# Mutating a nanobody against serine acetyltransferase

The target is serine acetyltransferase from Prosthecochloris: MGLLKDIRSDLTTYNGKWGEQGFWVMLVYRYGRWRYTIQNGIVRKPFSLLYHVSYKMVQIMTGIELPCEVPVGKNFRIDHFGDIIISGYASFGDNCIIRNGVTVGLKNIEDKTAPRIGNNVNIGAGAKILGNIKIGDNVDIGANAVVITSVPNNSIAVGIPARILKKGPRN

The binder is a nanobody, and it starts as: QVQLQESGGGLVQAGGSLRLSCKASGIGYNIYLMTWYRQAPGKERELVALIDRGRTPLTVDSVKGRFTISRDNVQNTVYLEMNNLKPEDTAVYYCNAMVRRGLATYWGQGTQVTVSS

A model of the two together, with the target as the first chain:
């Protein structure tokens, strides 16, 4: 809804820890999307300049690239920082977690469709999720897994290339 | 435009070693991910190894312990050290680079590796 409401919601996702680098990325992300509510292109220009400068500064400081074009859902968490790269063609549902070293991107230049990631997806450090694939809901992706095929709901993807396991009951 | 040039392929006896290189040239920007693939005759192209900007090497299980990927950011070159080669490693090896923030990917021409028994 409004920029401040989105920022407060993000801060709650980070347990009030405004010093977390993931929160800084989300702040710039929300500002970036908000600036497109300004309909006049001339009026928007200084806001776009501020966005681009802020984006670059955060990218340098954290190593996290999350373009504002990427739709993300509620409670998007970025745990740790460093070498997180997300394609502008990607999308995320609600309650997703990503960690340092994660790449979400295209496999082939001619295919401008990056991974579409569902709800409640927990992505381990260093994982690579590549290509025109769909990641279902309630999926865990193991650290350093290389996911190049679609993953169904309620699954675990581990290994290089990732193999898919069904989630079982926990005890 | 980024151009990728693979080199270092050739004919080698089983148990031997080769070092493949993939040099990126052109506008030379941020190379986020470099990947080696291979394609044997009559088979689909398959992933072999990849390395990100942080230099974290990842290799597929079938070549783990035998192949090592590394990168030289000064030379804009990625290497695939292939040891204890087997006839089933015979394939054309392709380099792929994910460049720029827009995530454009580029492919090299391929280099032939032939392992004789």
């Amino acid at each position: 809804m409004g920029l401040l409401k989105d920022i407060r919601s993000d801060l709650t996702t980070y347990n009030g820890k405004w010093g977390e680098q993931g929160f800084w990325v989300m702040l710039v992300y929300r500002y970036g999307r908000w600036r497109y509510t300004i309909q006049n292109g001339i009026v928007r220009k200084p806001f776009s300049l501020l966005y681009h400068v802020s984006y670059k500064m955060v990218q340098i400081m954290t190593g996290i690239e999350l373009p504002c074009e990427v739709p993300v859902g509620k409670n998007f968490r970025i745990d740790h920082f460093g070498d997180i790269i997300i394609s502008g063609y990607a999308s995320f549902g609600d309650n997703c977690i990503i960690r340092n070293g994660v790449t979400v991107g295209l496999k082939n230049i001619e295919d401008k469709t990056a991974p579409r990631i569902g709800n409640n997806v927990n992505i381990g450090a260093g994982a690579k999720i590549l290509g025109n694939i769909k990641i279902g809901d309630n999926v865990d992706i193991g650290a350093n897994a290389v996911v190049i095929t679609s993953v169904p709901n309620n699954s675990i993807a581990v290994g290089i290339p990732a193999r898919i396991l069904k989630k079982g009951p926990r005890n | 435009q980024v151009q990728l040039q693979e080199s270092g392929g050739g004919l080698v006896q089983a148990g031997g070693s080769l070092r493949l290189s993939c040099k990126a040239s052109g506008i030379g920007y941020n190379i986020y991910l470099m990947t080696w693939y291979r394609q044997a005759p009559g088979k689909e192209r398959e992933l072999v190894a990849l390395i990100d900007r942080g230099r974290t090497p990842l290799t597929v299980d079938s070549v783990k312990g035998r192949f090592t990927i590394s990168r030289d950011n000064v030379q804009n070159t990625v290497y695939l050290e292939m040891n204890n080669l087997k006839p089933e490693d015979t394939a054309v090896y392709y380099c792929n680079a994910m460049v720029r923030r827009g995530l454009a990917t580029y492919w090299g021409q391929g280099t032939q590796v032939t392992v004789s028994s």

Numbering runs sequentially along each chain, with no antibody scheme. The site is a patch of strands and loops on the target, where the acidic E65 and D83 and the basic K128 mix with the hydrophobic I85, V146 and I160. The nanobody meets it with all three CDR loops and some framework residues.

Every structure and binding effect here, however plausible, is computed rather than measured. Each design mutates the working design, meaning the best so far, and is compared with it.

1. We begin with Y32→N, D52→E and L103→F. The binder's Y32 hydrogen-bonds to the target's E65 and leans on I85, while its D52 forms a salt bridge with the target's K128 and its L103 rests on the target's S87. Together the mutations probably impair binding severely. No reliable complex emerges, and the blame cannot be divided.

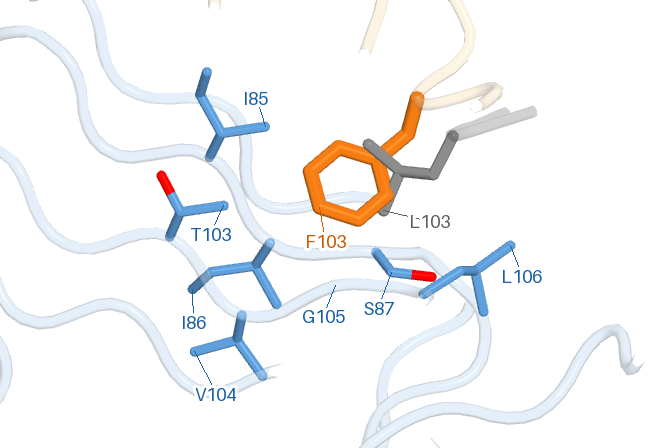
L103→F near the target's I85, S87 and L106, with the old side chain gray, the new one orange and target residues blue. Here and below, any dashes link polar atoms that lie close in one sampled model; the description keeps to bonds found in a majority of the models.

2. Next come L103→A, A104→P and T105→S, all in CDR3. On the target, these residues respectively touch S87, graze I109 and hydrogen-bond to the I109 backbone. The variant is one to drop, with far worse binding predicted. Its placement is uncertain. Proline restricts the backbone and could distort the loop, but it is not tested alone.

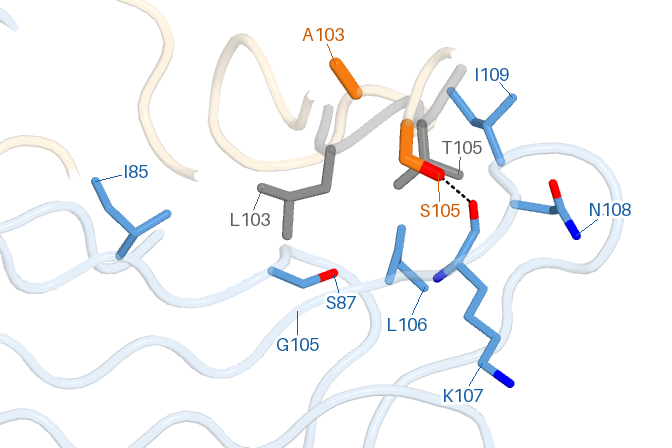
T105→S and L103→A beside the target's S87 and G105 through I109.

3. D52→E lengthens the partner of the target's K128, G54→A adds a methyl beside the target's D83, and G102→R enlarges a residue with no steady contact. Were the binder to take on all three, the expected result would be a large loss of binding. No convincing arrangement is found. Either glycine replacement could strain its loop, though D52→E, shared with design 1, is also a suspect.

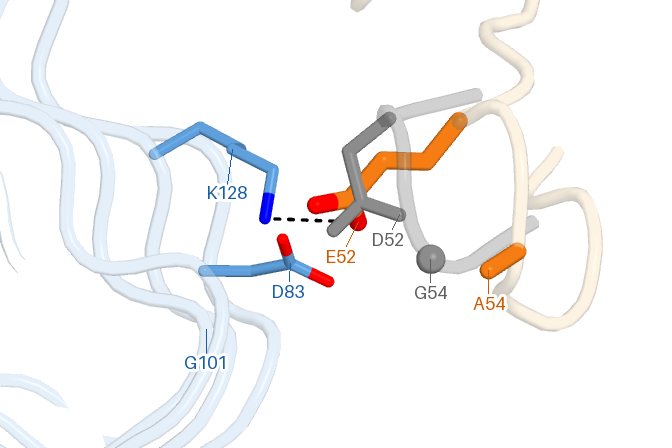
D52→E and G54→A with the target's D83, G101 and K128.

4. D52→N alone keeps the shape of the residue paired with the target's K128 but removes its charge. Swapping it in is predicted to leave a far weaker binder, with no dependable fit. At this stage the aspartate seems important, perhaps for its salt bridge or for shaping CDR2.

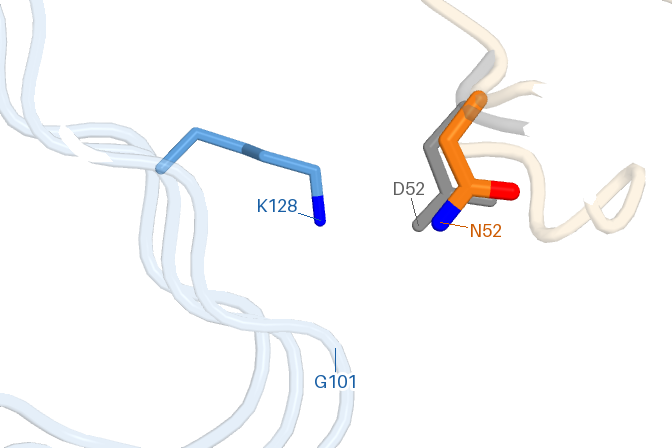
D52→N laid onto the earlier design's pose, near the target's G101 and K128.

5. Y32→H and T105→A shrink the residues that hydrogen-bond to the target's E65 and I109 backbone, respectively. The pair is predicted to enhance affinity and becomes the working design. The binder's H32 keeps contact with the target's I85 and hydrogen-bonds to its T103, while A105 nestles against the target's K107 and bonds backbone to backbone with I109. Smaller side chains may allow closer seating. The binder also gains a salt bridge from R100 to the target's E65 and a hydrogen bond from N96 to the target's K107 backbone, though its D61 loses a backbone bond to the target's I160.

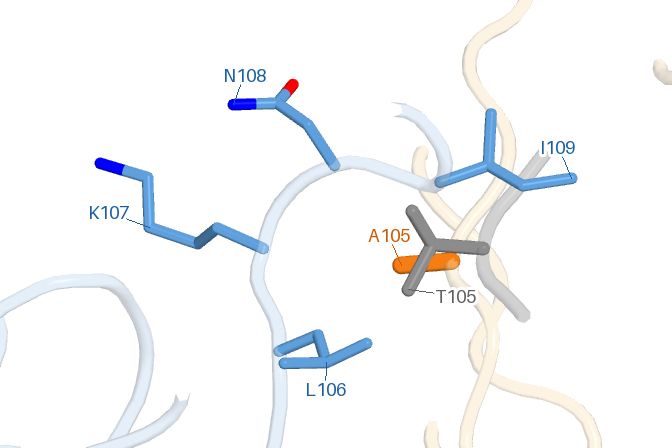
T105→A beside the target's L106, K107, N108 and I109.

6. D52→W puts a large ring between the target's K128 and D83, and M98→Q makes a residue lying on the target's T103 and G105 polar. This probably impairs binding badly, and the complex cannot be modelled with confidence. Crowding, the missing charge or a buried amide could each be responsible.

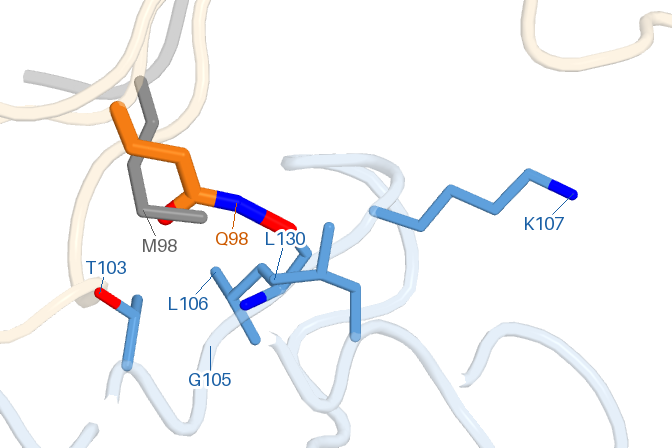
M98→Q near the target's T103, G105, L106 and L130.

7. L50→K changes a CDR2 leucine lying against the target's K128 and V146. The variant is predicted to bind far worse and is dropped. No trustworthy structure results, but a positive charge seems ill suited to a spot between another lysine and a greasy valine.

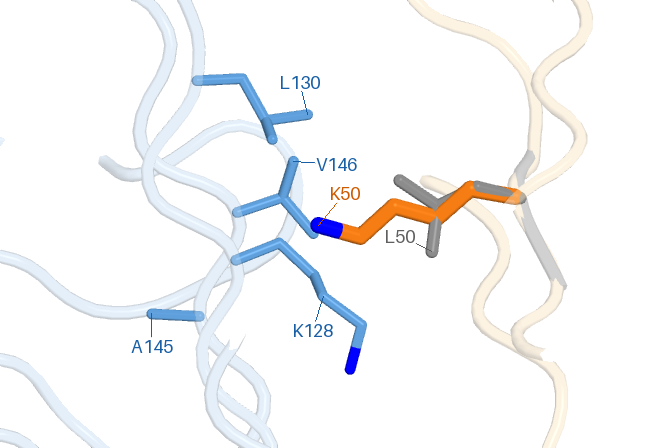
L50→K laid onto the earlier design's pose, near the target's K128, L130 and V146.

8. This design combines H32→Q, L58→S and N96→D. On the target, the old residues respectively contact I85 and T103, cover N144 and I160, and hydrogen-bond to the K107 backbone. Were the binder to adopt them, the modelled result would be a steep loss of binding. Its position becomes unclear. Serine covers less surface, and aspartate cannot donate a hydrogen bond as asparagine can, so several causes are possible.

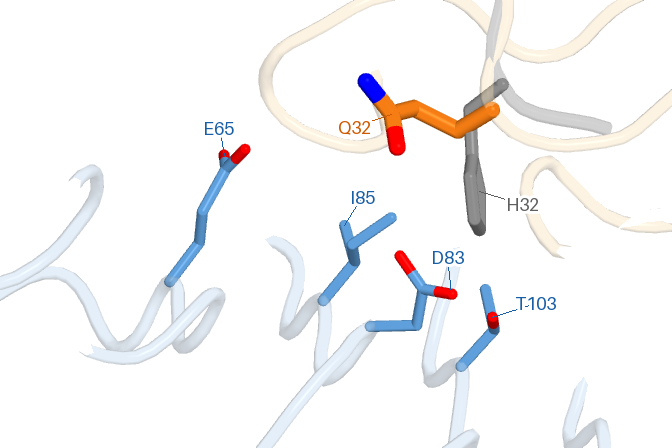
H32→Q among the target's E65, D83, I85 and T103.

9. G102→A and L103→G alter the tip of CDR3, where the glycine brushes the target's L106 and the leucine lies across its I85, I86 and S87. Swapping them in should leave predicted binding about equal, so the working design stands. Both new residues only skim the target near S87, suggesting that the leucine's bulk is dispensable.

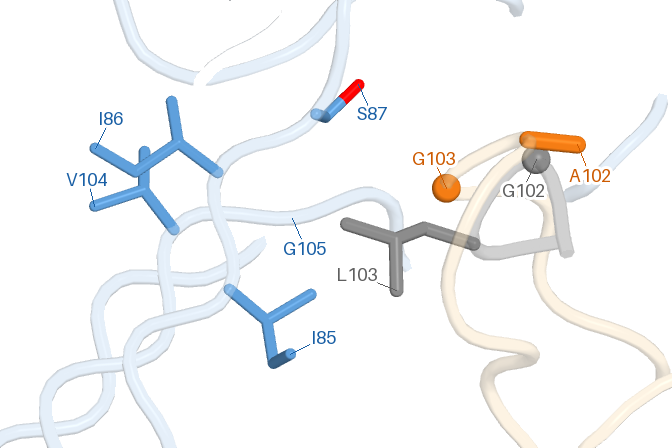
L103→G and G102→A near the target's I85, I86 and S87.

10. Now come L50→S, T59→I and R100→K. On the target, the leucine contacts K128 and V146, the threonine grazes I160, and the arginine pairs with E65 and touches I85. The trio is predicted to reduce affinity sharply, with no credible docking. Serine gives up hydrophobic surface, and lysine offers fewer hydrogen bonds than arginine, but neither is isolated.

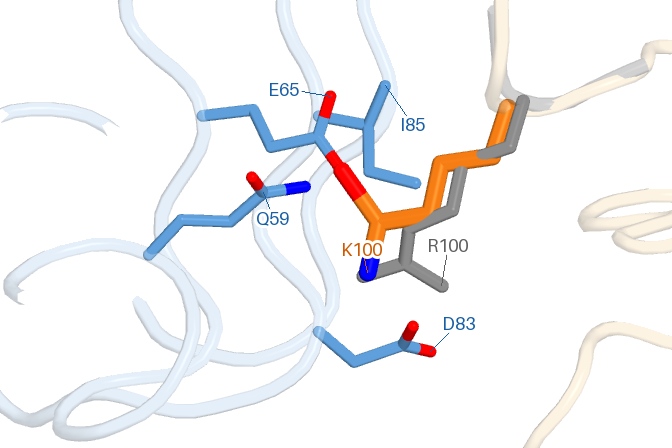
R100→K with the target's Q59, E65, D83 and I85.

11. L50→I and R100→M revisit two of those positions, while L58→H changes the residue over the target's N144 and I160. The combination probably impairs binding. The binder's H58 keeps both neighbors, but I50 touches only the target's V146, and M100 holds the target's I85 without the salt bridge to E65. Those two lost contacts may account for the decline.

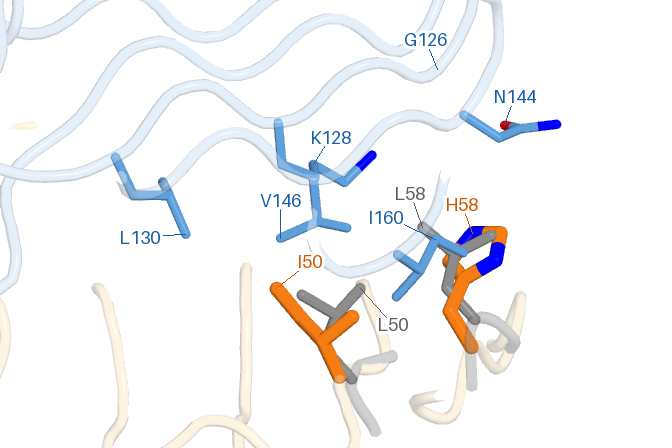
L58→H and L50→I near the target's K128, N144, V146 and I160.

12. L103→I moves the branch point of the side chain spanning the target's I85, I86 and S87. The variant brings no predicted gain or loss and is not kept. Isoleucine only brushes the target's S87, G88, Y89 and L106, another hint that this side chain contributes little.

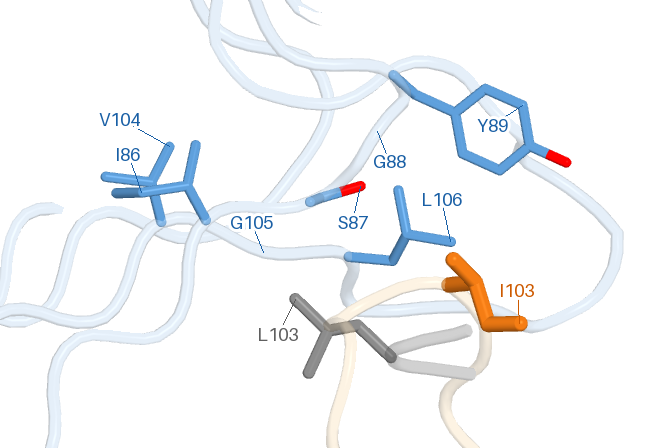
L103→I near the target's S87, G88, Y89 and L106.

13. M98→L changes the CDR3 residue over the target's T103 and G105. Were the binder to take it on, the predicted result would be improved binding, so it joins the working design. Leucine settles against the target's G105 and L106, and may suit this shallow surface by being hydrophobic yet less floppy. The loop tip shifts too: the binder's G102 backbone bonds to the target's S87, and L103 moves over to the target's G88 and Y89.

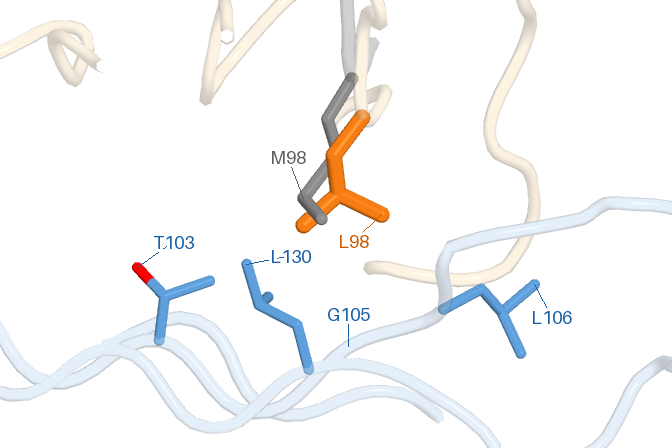
M98→L beside the target's T103, G105, L106 and L130.

14. The mutations are T59→L, R101→I and A105→I. The first two old residues lightly touch the target, at I160 and around E65 and I85 respectively. The alanine meets the target's L106 and K107 and bonds to the I109 backbone. Swapping in all three is expected to leave a much weaker binder. The binder's L59 still just grazes the target, I101 has no steady contact, and I105 loses the backbone bond, as does N96 with the target's K107. Bulk at 105 may push the backbones apart.

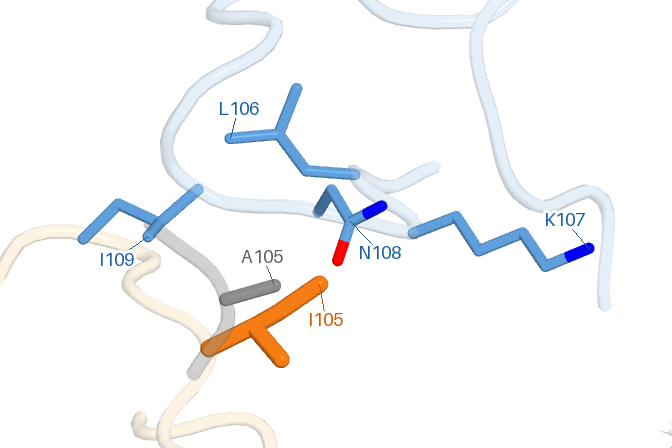
A105→I against the target's L106, K107, N108 and I109.

15. Next are G54→R, L58→Q and L103→A, at residues that respectively brush the target's D83, cover its N144 and I160, and touch its G88 and Y89. The set is predicted to enhance affinity, and all three are carried forward. The binder's R54 forms a salt bridge with the target's D83. Q58 hydrogen-bonds to the target's K128 and N144 backbone while still touching I160, and A103 bonds backbone to backbone with the target's L106. The binder's D52 loses its bridge to K128, so that pairing is not indispensable here. The new polar contacts may outweigh it, though no one mutation can claim the credit.

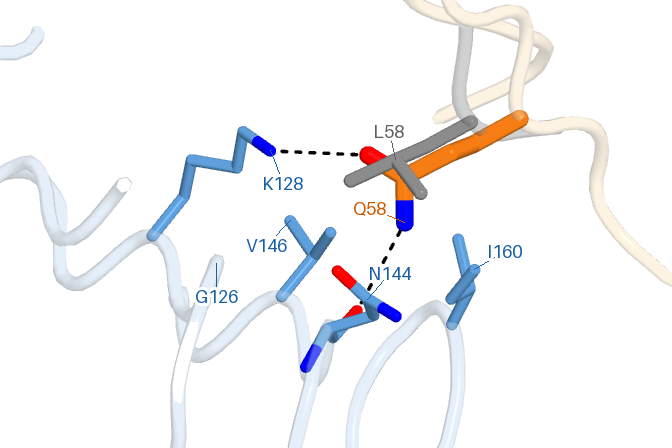
L58→Q among the target's G126, K128, N144, V146 and I160.

16. L33→Y enlarges a CDR1 residue touching the target's K128, and A105→L enlarges the one beside the target's K107 and I109. This probably impairs binding greatly, leaving no well-defined complex. Either side chain could be too big.

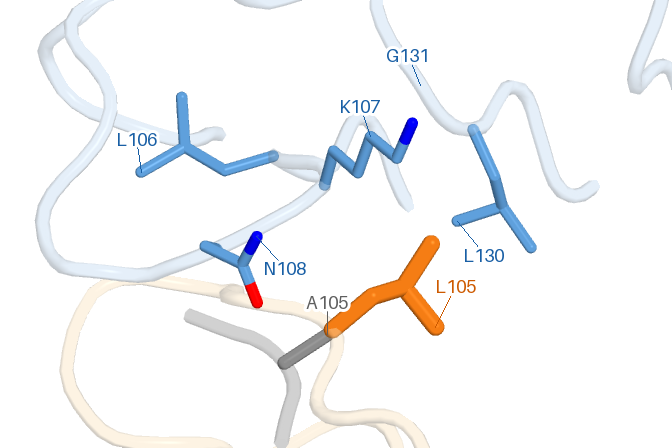
A105→L near the target's L106, K107, N108 and L130.

17. A105→T alone restores the starting residue where alanine touches the target's K107 and bonds to its I109 backbone. The variant is predicted to bind worse and is dropped. Threonine contacts the target's L106 and K107, but the backbone bond disappears, along with packing of the binder's A104 against the target's I109 and of its W107 against the target's N108. Even a modest branched side chain seems to prop this stretch away.

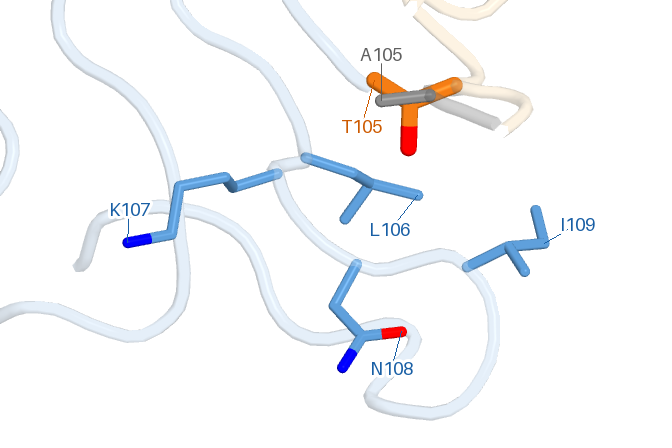
A105→T beside the target's L106, K107, N108 and I109.

18. Y106→Q replaces a CDR3 ring resting on the target's I109. Were the binder to make this change, the computed result would be a loss of binding. Glutamine still reaches I109, but the binder's L98, R100 and A103 each lose some packing, and the return of the D52 bridge to the target's K128 does not compensate. The ring may cover isoleucine better and steady the loop.

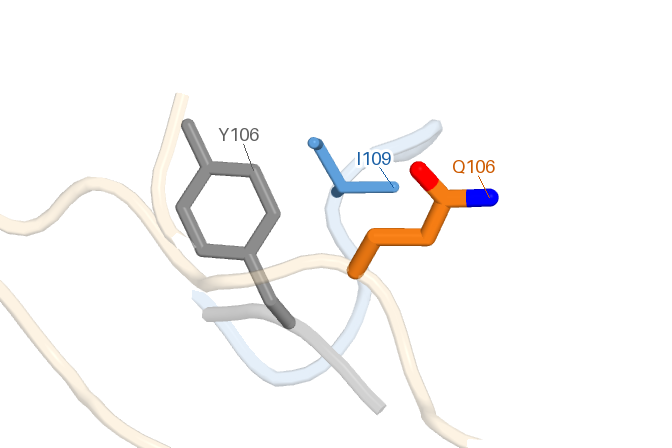
Y106→Q next to the target's I109.

The best overall is design 15, which carries Y32→H, G54→R, L58→Q, M98→L, L103→A and T105→A. Its interface is modelled confidently, and it is predicted to bind far better than the start.

Its sequence is: QVQLQESGGGLVQAGGSLRLSCKASGIGYNIHLMTWYRQAPGKERELVALIDRRRTPQTVDSVKGRFTISRDNVQNTVYLEMNNLKPEDTAVYYCNALVRRGAAAYWGQGTQVTVSS

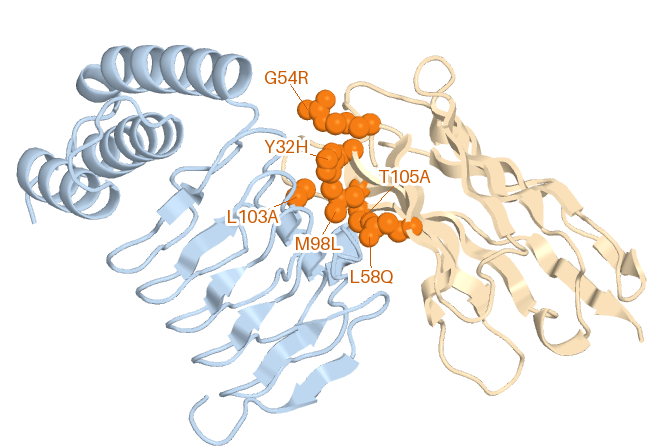
The final complex, with the target pale blue, the binder pale orange and side chains that differ from the start as orange spheres.

For this target, the predictions favor a CDR3 lying close enough to bond with the backbone of the target's L106, K107 and I109. The clearest preferences, each tested alone, are for alanine at binder position 105, leucine at 98 and tyrosine at 106. Position 103 tolerates several side chains, and alanine suffices.

Elsewhere, the predictions favor arginines at binder positions 54 and 100 facing the target's acidic D83 and E65, histidine at 32 bonding to its T103, and glutamine at 58 bonding to its K128 and N144, though these were only changed in combinations. The binder's hydrophobic L47, L50 and V60 cover the target's V146, I160 and P161. The changes to avoid, on these predictions, are added bulk at 105, a positive charge at 50 and replacing the aspartate at 52, which fared badly in every attempt even though its salt bridge is absent from the final model.